# Ranking nanobody variants against MSS4

How does a protein grip a surface that is part oil, part acid and part bare backbone? This site on the insect guanine nucleotide exchange factor MSS4 poses that problem. Nonpolar groups need a partner of matching shape, while polar groups need something to replace the water they lose on burial.

Here, each nanobody mutant is compared with its parent, the best design so far. All structures and binding effects are computed, and none is measured.

The MSS4 target: MTENTEQAEVARFLDTEVSEVGKNKHGVKCQRCPSVILNDGVGTLKEISFKLPNMKKKGDTEGDTEEISHFWMVPDMFQFENVGFSNTVGNVKFLVCADCEVGPIGWHDLDTKLSYVALNRVIYSE

The starting nanobody: EVQLVESGGGLVQPGGSLTLSCAASGFTFSLYAMAWYRQAPGKKRELVAGITSGGSTTYADSVKGRFTISRDNAKNSVYLQMNSLRAEDTAVYYCAAWLPDRYSEFLFKYWGQGTLVTVSS

Structure prediction before any mutation:
């Protein structure tokens, strides 16, 4: 019963926020400030597992990570509206909001040159 | 001091051509990605074309086959060749670079002041 409710809510999000071709239907925005991260239609939904460091929130401890499995994939840096890229950490760079530097909101793979914005670290425009 | 200075805008008839130039200074040009964006009245600024430090290019669908981005590292310049111009190409065109902030290691987009392109019969 709880699993079916969670599956229904995930299905509703996918129906509401993901286009028939797998792109974000609405603009992707910073949780903290008015900054736009992606315009509609820019990101492609990808299922890929990654341990992303926790955002600096009340109660978080330094060094903690969250395993995230769904991202908006952005194939090229020029398509971001307002994103900053960190220094390299291992084989990746982390993404932050360019205006308020809150993050990490995603990661960038140095091998593939693809970038990934976590679905649950952003909000969506109407 | 970082400066991006666009030139080459003007009035052109539909079907015509223009070449935009962006002269860059204040940073090591060859290390960083460059791009052209445009903003028509009442619209959001949109990507037109981008070029990485290694020369890889990206184009908006609306300009593919008509526009070509290039860079000349010896002249610290990026160019946009615009062919087969249409009325909907009318906009202010902005040069941009992804550069580090002096207080942060993150790369951020820096903008030029823009050059106006008007396509009108």
């Amino acid at each position: 019963m709880t699993e079916n409710t969670e599956q229904a809510e995930v299905a509703r999000f996918l129906d509401t926020e993901v286009s028939e071709v797998g792109k974000n239907k609405h603009g992707v925005k910073c949780q903290r400030c008015p900054s736009v991260i992606l315009n509609d239609g820019v990101g492609t939904l990808k299922e890929i597992s990654f341990k992303l460091p926790n955002m600096k929130k009340k109660g978080d401890t330094e060094g903690d990570t969250e395993e995230i499995s769904h991202f908006w994939m952005v194939p090229d840096m020029f398509q971001f509206e307002n994103v900053g890229f960190s220094n390299t950490v291992g084989n990746v760079k982390f993404l932050v909001c360019a205006d308020c530097e809150v993050g990490p909101i995603g990661w960038h793979d140095l091998d593939t040159k693809l970038s990934y914005v976590a679905l649950n670290r952003v909000i969506y425009s109407e | 001091e970082v400066q991006l200075v666009e030139s080459g805008g003007g009035l052109v008839q539909p079907g015509g051509s223009l070449t935009l130039s962006c002269a860059a200074s204040g940073f090591t040009f060859s290390l960083y990605a460059m791009a052209w964006y445009r903003q028509a009245p009442g619209k959001k600024r949109e990507l037109v074309a981008g070029i990485t430090s290694g020369g890889s290019t990206t184009y908006a669908d609306s300009v593919k086959g008509r526009f070509t981005i290039s860079r000349d590292n010896a002249k610290n310049s990026v160019y946009l060749q615009m062919n087969s111009l249409r009325a909907e190409d009318t906009a202010v065109y902005y040069c941009a670079a992804w550069l580090p902030d002096r207080y942060s290691e993150f790369l951020f987009k820096y903008w030029g002041q823009g050059t106006l392109v008007t396509v009108s019969s």

Numbering runs sequentially along each chain rather than following an antibody scheme. Mutations are always in the nanobody, whose binding loops are CDR1, CDR2 and CDR3.

## F108K+K109R

The starting design has no reliable placement on MSS4, so Phe108 and Lys109 in CDR3 have no assignable partners. What happens when they become lysine and arginine?

The mutant far outperforms the start in silico and becomes the parent. Lys108 packs against target Ala98 and Glu101, hydrogen-bonding to the former's backbone and forming a salt bridge with the latter. Arg109 hydrogen-bonds to the backbone of target Phe80 and Glu81. These polar anchors plausibly settle the loop, though their contributions cannot be separated here.

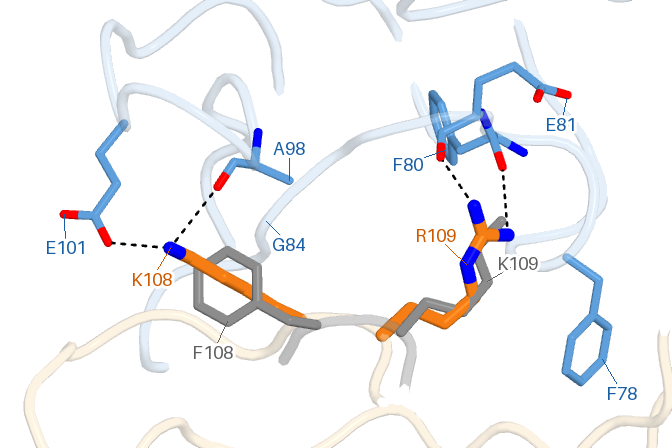
F108K+K109R near target Phe80, Glu81, Ala98 and Glu101, with old side chains gray, new ones orange and target residues blue. Throughout, dashed lines are the polar contacts of just the one model drawn; the text follows the consensus of the predictions, so the two can differ.

## W98F+L107W

In CDR3, Trp98 rests on target Met77 and Phe78, while Leu107 lies against target Phe85 and pairs with its backbone. Can one shrink while the other grows?

The combination is predicted to be severely damaging, and no convincing complex forms. Phenylalanine may cover too little of the target helix, or tryptophan may crowd the target strand.

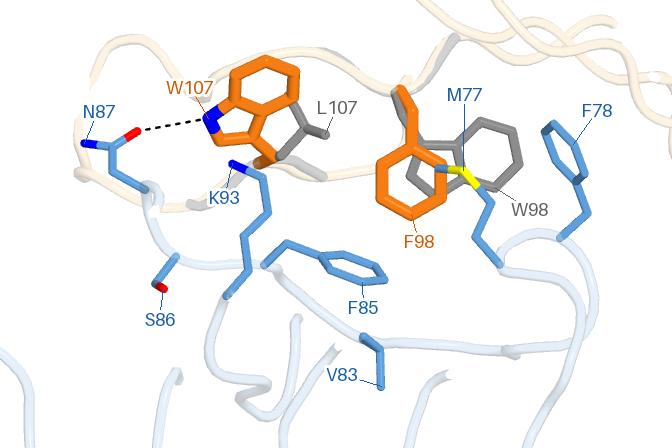
W98F+L107W beside target Met77, Phe78 and Phe85.

## A35F+L107F+K108E

Ala35 in CDR1 touches target Phe78, Leu107 meets target Phe85, and Lys108 pairs with target Glu101. How do two aromatic rings and a charge reversal fare?

This mutant is expected to be a much weaker binder and lacks a dependable pose. Glutamate would probably repel target Glu101, and either ring could add crowding.

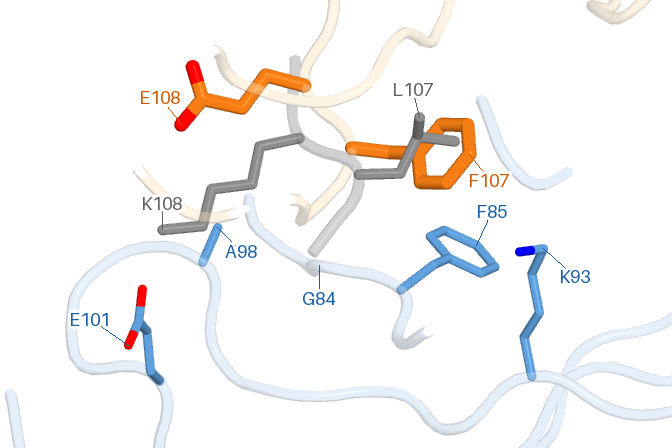
L107F+K108E with target Phe85, Ala98 and Glu101.

## W98D+E105G+F106I

Trp98 covers target Met77 and Phe78, and Glu105 grazes target Phe85 and Asn87. Phe106 sits against target Gly84, Phe85, Ser86, Val96 and Glu101. What if all three get smaller?

The result badly underperforms in silico, with its placement uncertain. Putting charged aspartate against a greasy patch is a plausible cause, but the three mutations are not tested separately here.

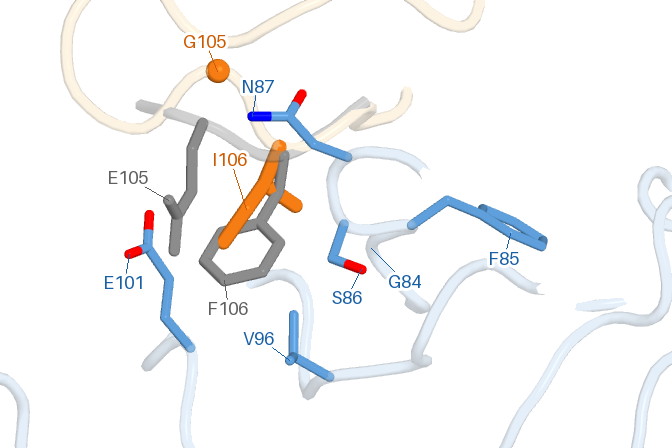
E105G+F106I near target Phe85, Ser86, Asn87 and Val96.

## W98F+E105N+L107N

Can phenylalanine replace Trp98 on the target helix, while asparagines replace the peripheral Glu105 and Leu107, the partner of target Phe85?

Together they are predicted to be strongly deleterious, leaving no well-defined complex. Both W98F and L107N remove nonpolar surface, which may loosen the fit.

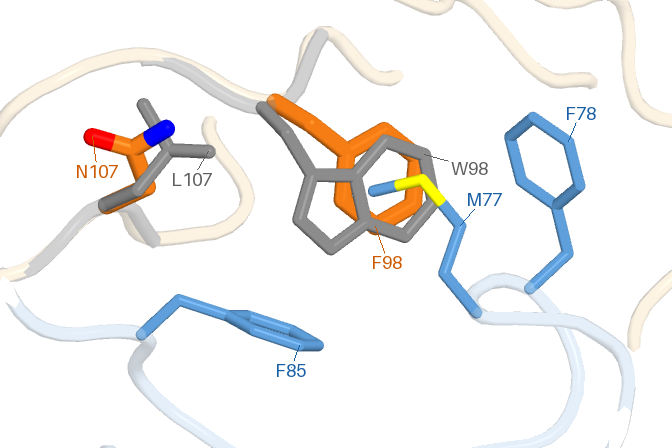
W98F+L107N with target Met77, Phe78 and Phe85.

## I51L+E105D+F106L

Ile51 in CDR2 only brushes target Phe78, and Glu105 is similarly marginal, but Phe106 spans the target surface from Gly84 and Phe85 to Val96. What do two conservative swaps and the loss of a ring achieve?

The set is predicted to be beneficial, and this mutant takes over as parent. Leu51 and Asp105 remain peripheral. Leu106 keeps target Ser86, Val96 and Glu101 while giving up Gly84 and Phe85. An aliphatic side chain may fit more comfortably, although the contacts alone do not explain the gain.

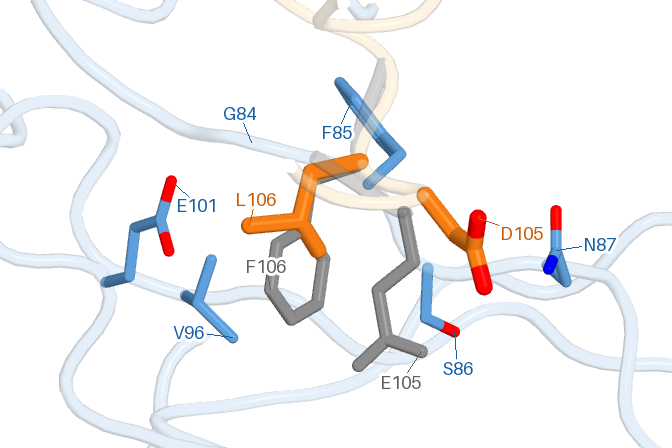
E105D+F106L beside target Ser86, Asn87, Val96 and Glu101.

## R109K

Arg109 hydrogen-bonds to the backbone of target Phe80 and Glu81. Does lysine, with the same charge, do the same job?

The mutant underperforms in silico. Lys109 holds target Phe80 but loses Glu81, and contacts shift elsewhere, including a new salt bridge from nanobody Lys44 to target Asp40. Arginine's broad guanidinium group probably spans neighboring carbonyls better than lysine's amine.

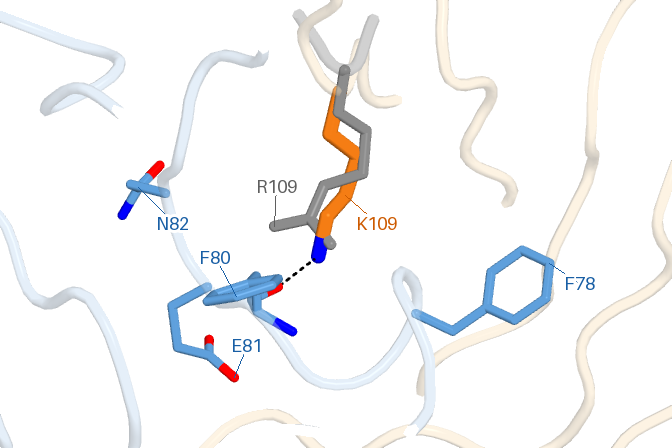
R109K next to target Phe80 and Glu81.

## L106I+L107P

Leu106 touches target Ser86, Val96 and Glu101, and Leu107 pairs with the backbone of target Phe85. What follows from isoleucine and proline here?

A far weaker binder is expected, with no trustworthy placement. Proline lacks an amide hydrogen and restricts the backbone, so it may disrupt the pairing. Isoleucine's own effect cannot be read from this pair.

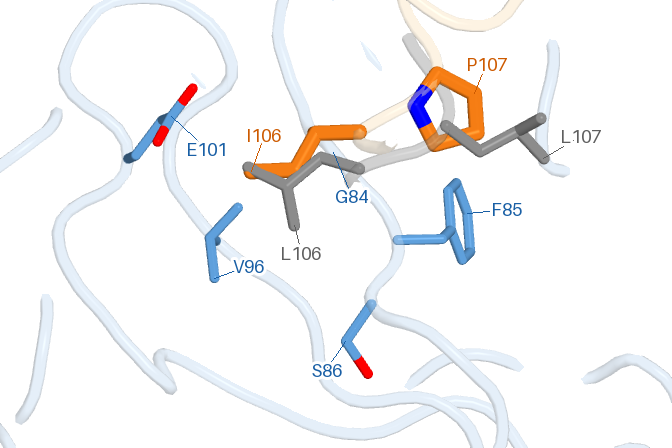
L106I+L107P near target Phe85, Ser86 and Val96.

## L106I

What does isoleucine do alone, replacing Leu106 against target Ser86, Val96 and Glu101?

It is predicted to be advantageous and is carried into the new parent. Ile106 keeps those partners and adds target Gly84 and Phe85, although Lys108 stops packing against target Ala98. Branching closer to the backbone seems to suit this strand. In hindsight, the other mutations are the likelier culprits in the earlier mutants containing Ile106.

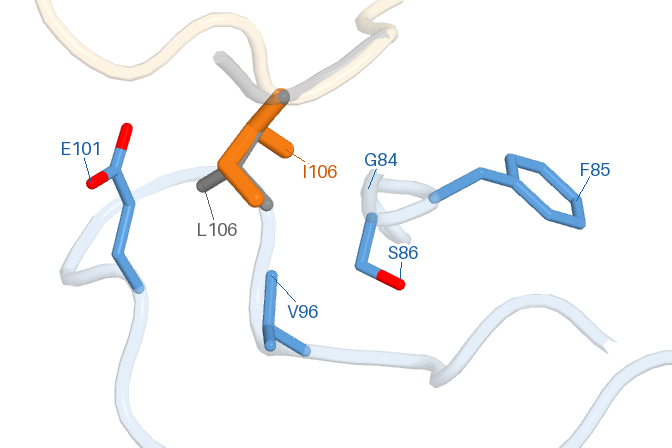
L106I with target Gly84, Phe85, Ser86, Val96 and Glu101.

## A33Y+W98L

Ala33 in CDR1 and Trp98 both touch target Met77 and Phe78. Can the aromatic bulk move from one position to the other?

The exchange is predicted to be highly damaging, and the binding mode becomes uncertain. Tyrosine may not fit where alanine does, while leucine may leave a gap.

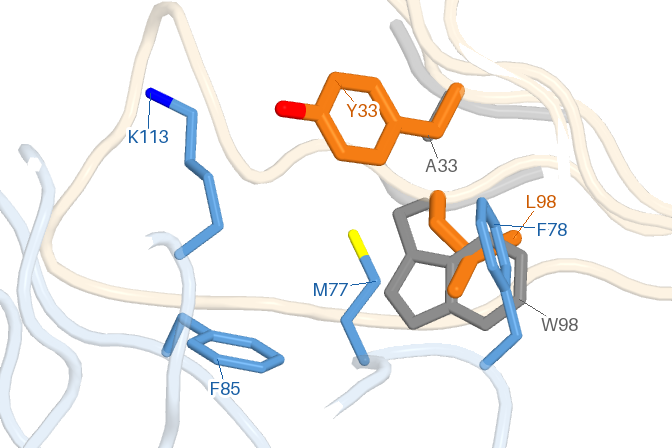
A33Y+W98L laid onto the parent's pose, near target Met77 and Phe78.

## A33V+R109L

What if valine replaces Ala33 against target Met77 and Phe78, and leucine replaces Arg109 at the backbone of target Phe80 and Glu81?

In silico, this mutant underperforms by a wide margin. Val33 retains alanine's partners, but Leu109 makes no lasting contact. Leucine's side chain cannot donate hydrogen bonds, a likely cost, though valine's bulk may also contribute.

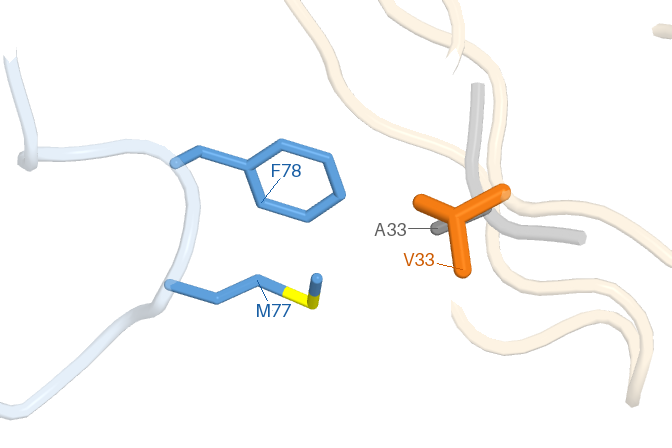
A33V against target Met77 and Phe78.

## G50R+S104I

Gly50 in CDR2 skims target Phe78, and Ser104 in CDR3 hydrogen-bonds to target Glu101. Is there room for larger residues?

The pair is predicted to be very deleterious, and no credible pose emerges. Arginine may collide with the target, and isoleucine has no hydroxyl to offer the acid.

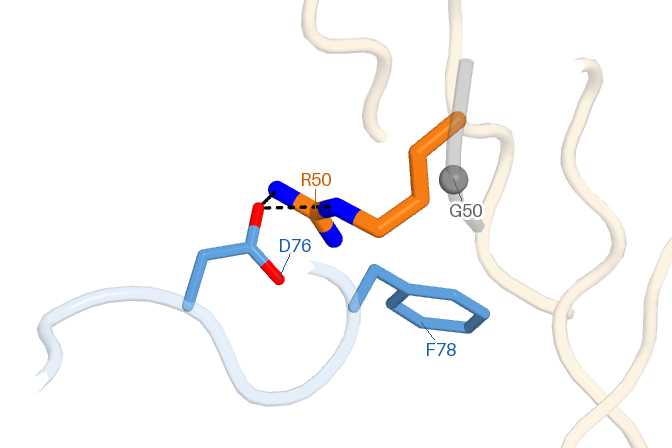
G50R near target Asp76 and Phe78.

## S104N+L107Q+R109Y

Ser104 engages target Glu101, Leu107 target Phe85, and Arg109 the backbone of target Phe80 and Glu81. Can amides and a phenol fill these roles?

The mutant is expected to be a considerably weaker binder and cannot be placed reliably. All three newcomers can form hydrogen bonds, so reach, geometry or charge may be what is missing.

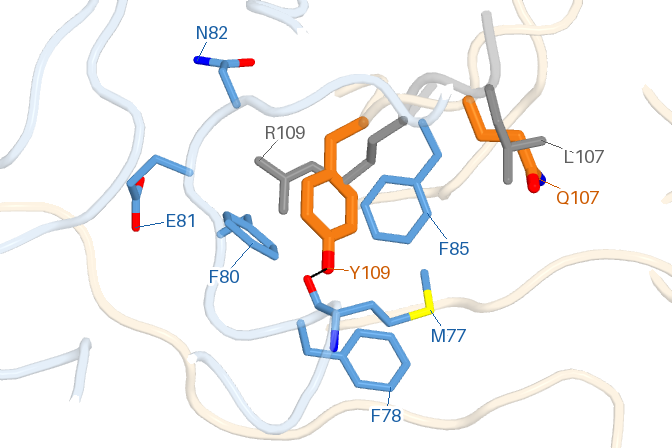
L107Q+R109Y with target Phe80, Glu81 and Phe85.

## A33M+T52V+L107V

Ala33 and CDR2's Thr52 both touch target Phe78, while Leu107 lies on target Phe85. How does an entirely nonpolar set of replacements perform?

It underperforms heavily in silico. Met33 and Val52 keep their positions' partners, while Val107 preserves the backbone bond but loses its packing against target Phe85. Nanobody Thr58 also lets go of target Asp76, and Trp98 of target Met77. Valine may be too short at 107, and methionine may push the helix away.

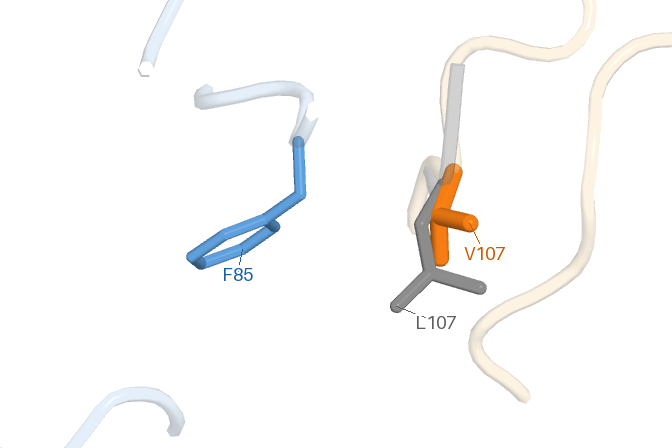
L107V beside target Phe85.

## T52V+S104R

Thr52 leans on target Phe78, and Ser104 hydrogen-bonds to target Glu101. What do valine and a positive charge bring?

This mutant is expected to be a weaker binder. Yet Val52 still touches target Phe78, and Arg104 forms a salt bridge with target Glu101. The contacts do not explain the decline, though ordering and desolvating arginine could be costly.

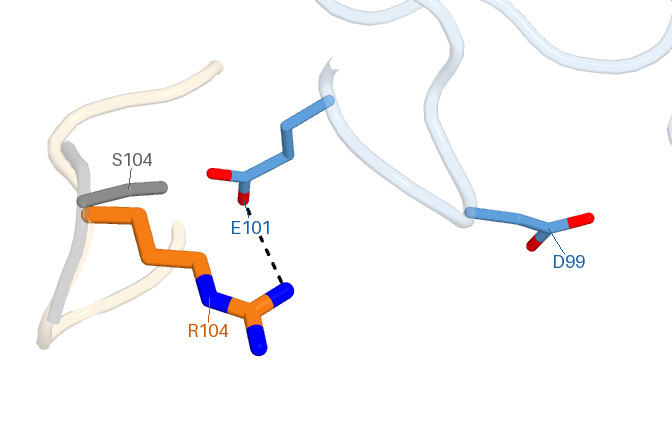
S104R near target Asp99 and Glu101.

## A33L+D101S

Ala33 meets target Met77 and Phe78, while nanobody Asp101 in CDR3 sits near the like charge of target Glu101. What comes of enlarging the first and neutralizing the second?

The predicted effect is sharply deleterious. Leu33 keeps the same partners, and Ser101 has no steady contact. Leucine may be too bulky, or aspartate may help shape CDR3.

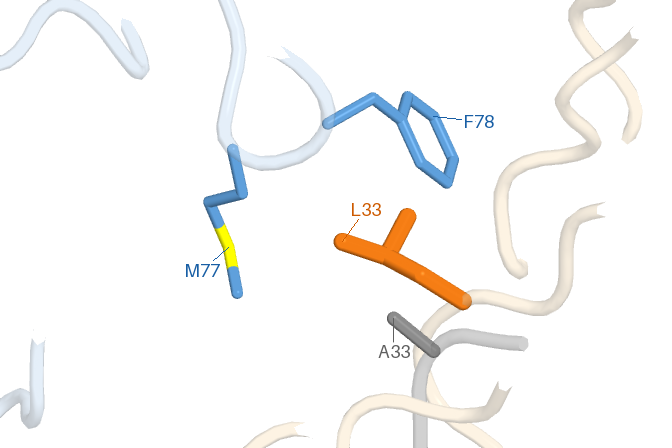
A33L with target Met77 and Phe78.

## K108Y

Lys108 bonds to the backbone of target Ala98 and forms a salt bridge with target Glu101. Can tyrosine stand in?

This single mutation is predicted to be very damaging. Tyr108 packs against target Gly84, Ala98 and Glu101 and hydrogen-bonds to that glutamate, but the salt bridge and backbone bond disappear. Ser104 also loses its bond to target Glu101, and Leu107 its packing against target Phe85. A slender cation appears to suit this spot better than a ring.

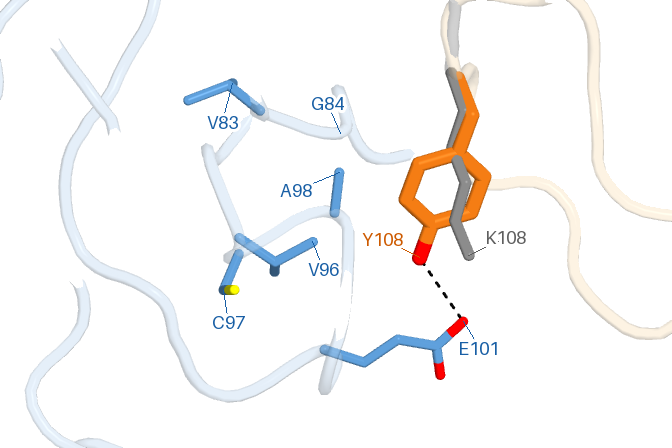
K108Y among target Gly84, Ala98 and Glu101.

## D101Y

Nanobody Asp101 lies close to target Glu101, acid beside acid. What happens with an uncharged tyrosine there?

The mutant greatly underperforms in silico. Tyr101 finds no stable partner, and Leu107 no longer packs against target Phe85, although Asp105 gains a hydrogen bond to target Asn87. Aspartate may support the loop's shape in a way that outweighs the apparent repulsion.

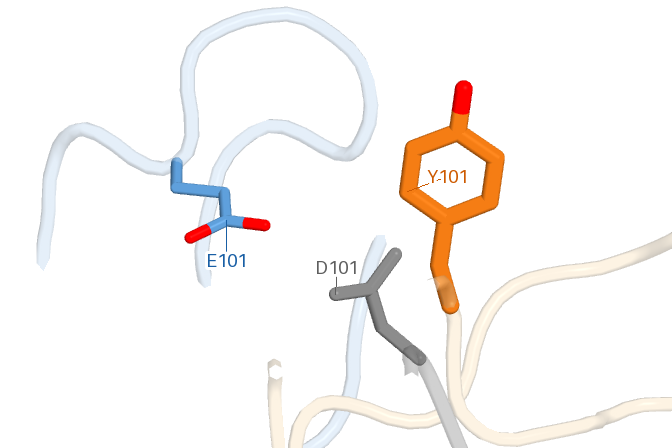
D101Y near target Glu101.

## The top design: I51L+E105D+F106I+F108K+K109R

The parent established by L106I ranks highest. It has a confidently modelled interface and is expected to be a far stronger binder than the start.

Its sequence: EVQLVESGGGLVQPGGSLTLSCAASGFTFSLYAMAWYRQAPGKKRELVAGLTSGGSTTYADSVKGRFTISRDNAKNSVYLQMNSLRAEDTAVYYCAAWLPDRYSDILKRYWGQGTLVTVSS

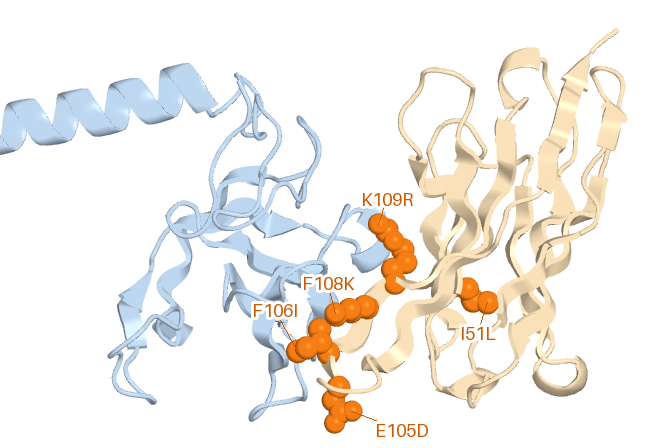
The final complex, with MSS4 pale blue, the nanobody pale orange and side chains that differ from the start as orange spheres.

## What MSS4 wants from a binder

The predictions favor an interface built on nanobody positions 106 to 109. Isoleucine at 106 fits the target surface around Gly84, Phe85 and Val96. Leucine at 107 combines backbone pairing with packing against target Phe85. Lysine at 108 answers target Glu101, helped by Ser104, and arginine at 109 reaches the backbone of target Phe80 and Glu81. Single mutations support the choices at 106, 108 and 109, as well as keeping the nanobody's Asp101.

Around target Met77 and Phe78, the favored arrangement is the nanobody's large Trp98 alongside small Ala33, Ala35 and Gly50. These preferences, like those at 104 and 107, are less certain because they come from combined mutations. Nanobody Tyr37, Leu47, Thr52 and Thr58 complete the surroundings of target Phe78.

The predictions argue against crowding those small positions, shrinking Trp98, putting proline at 107 or removing the positive charges at 108 and 109. They also caution against judging a mutation by one contact, since a mutant can gain a salt bridge or shed a repulsion and still rank below its parent.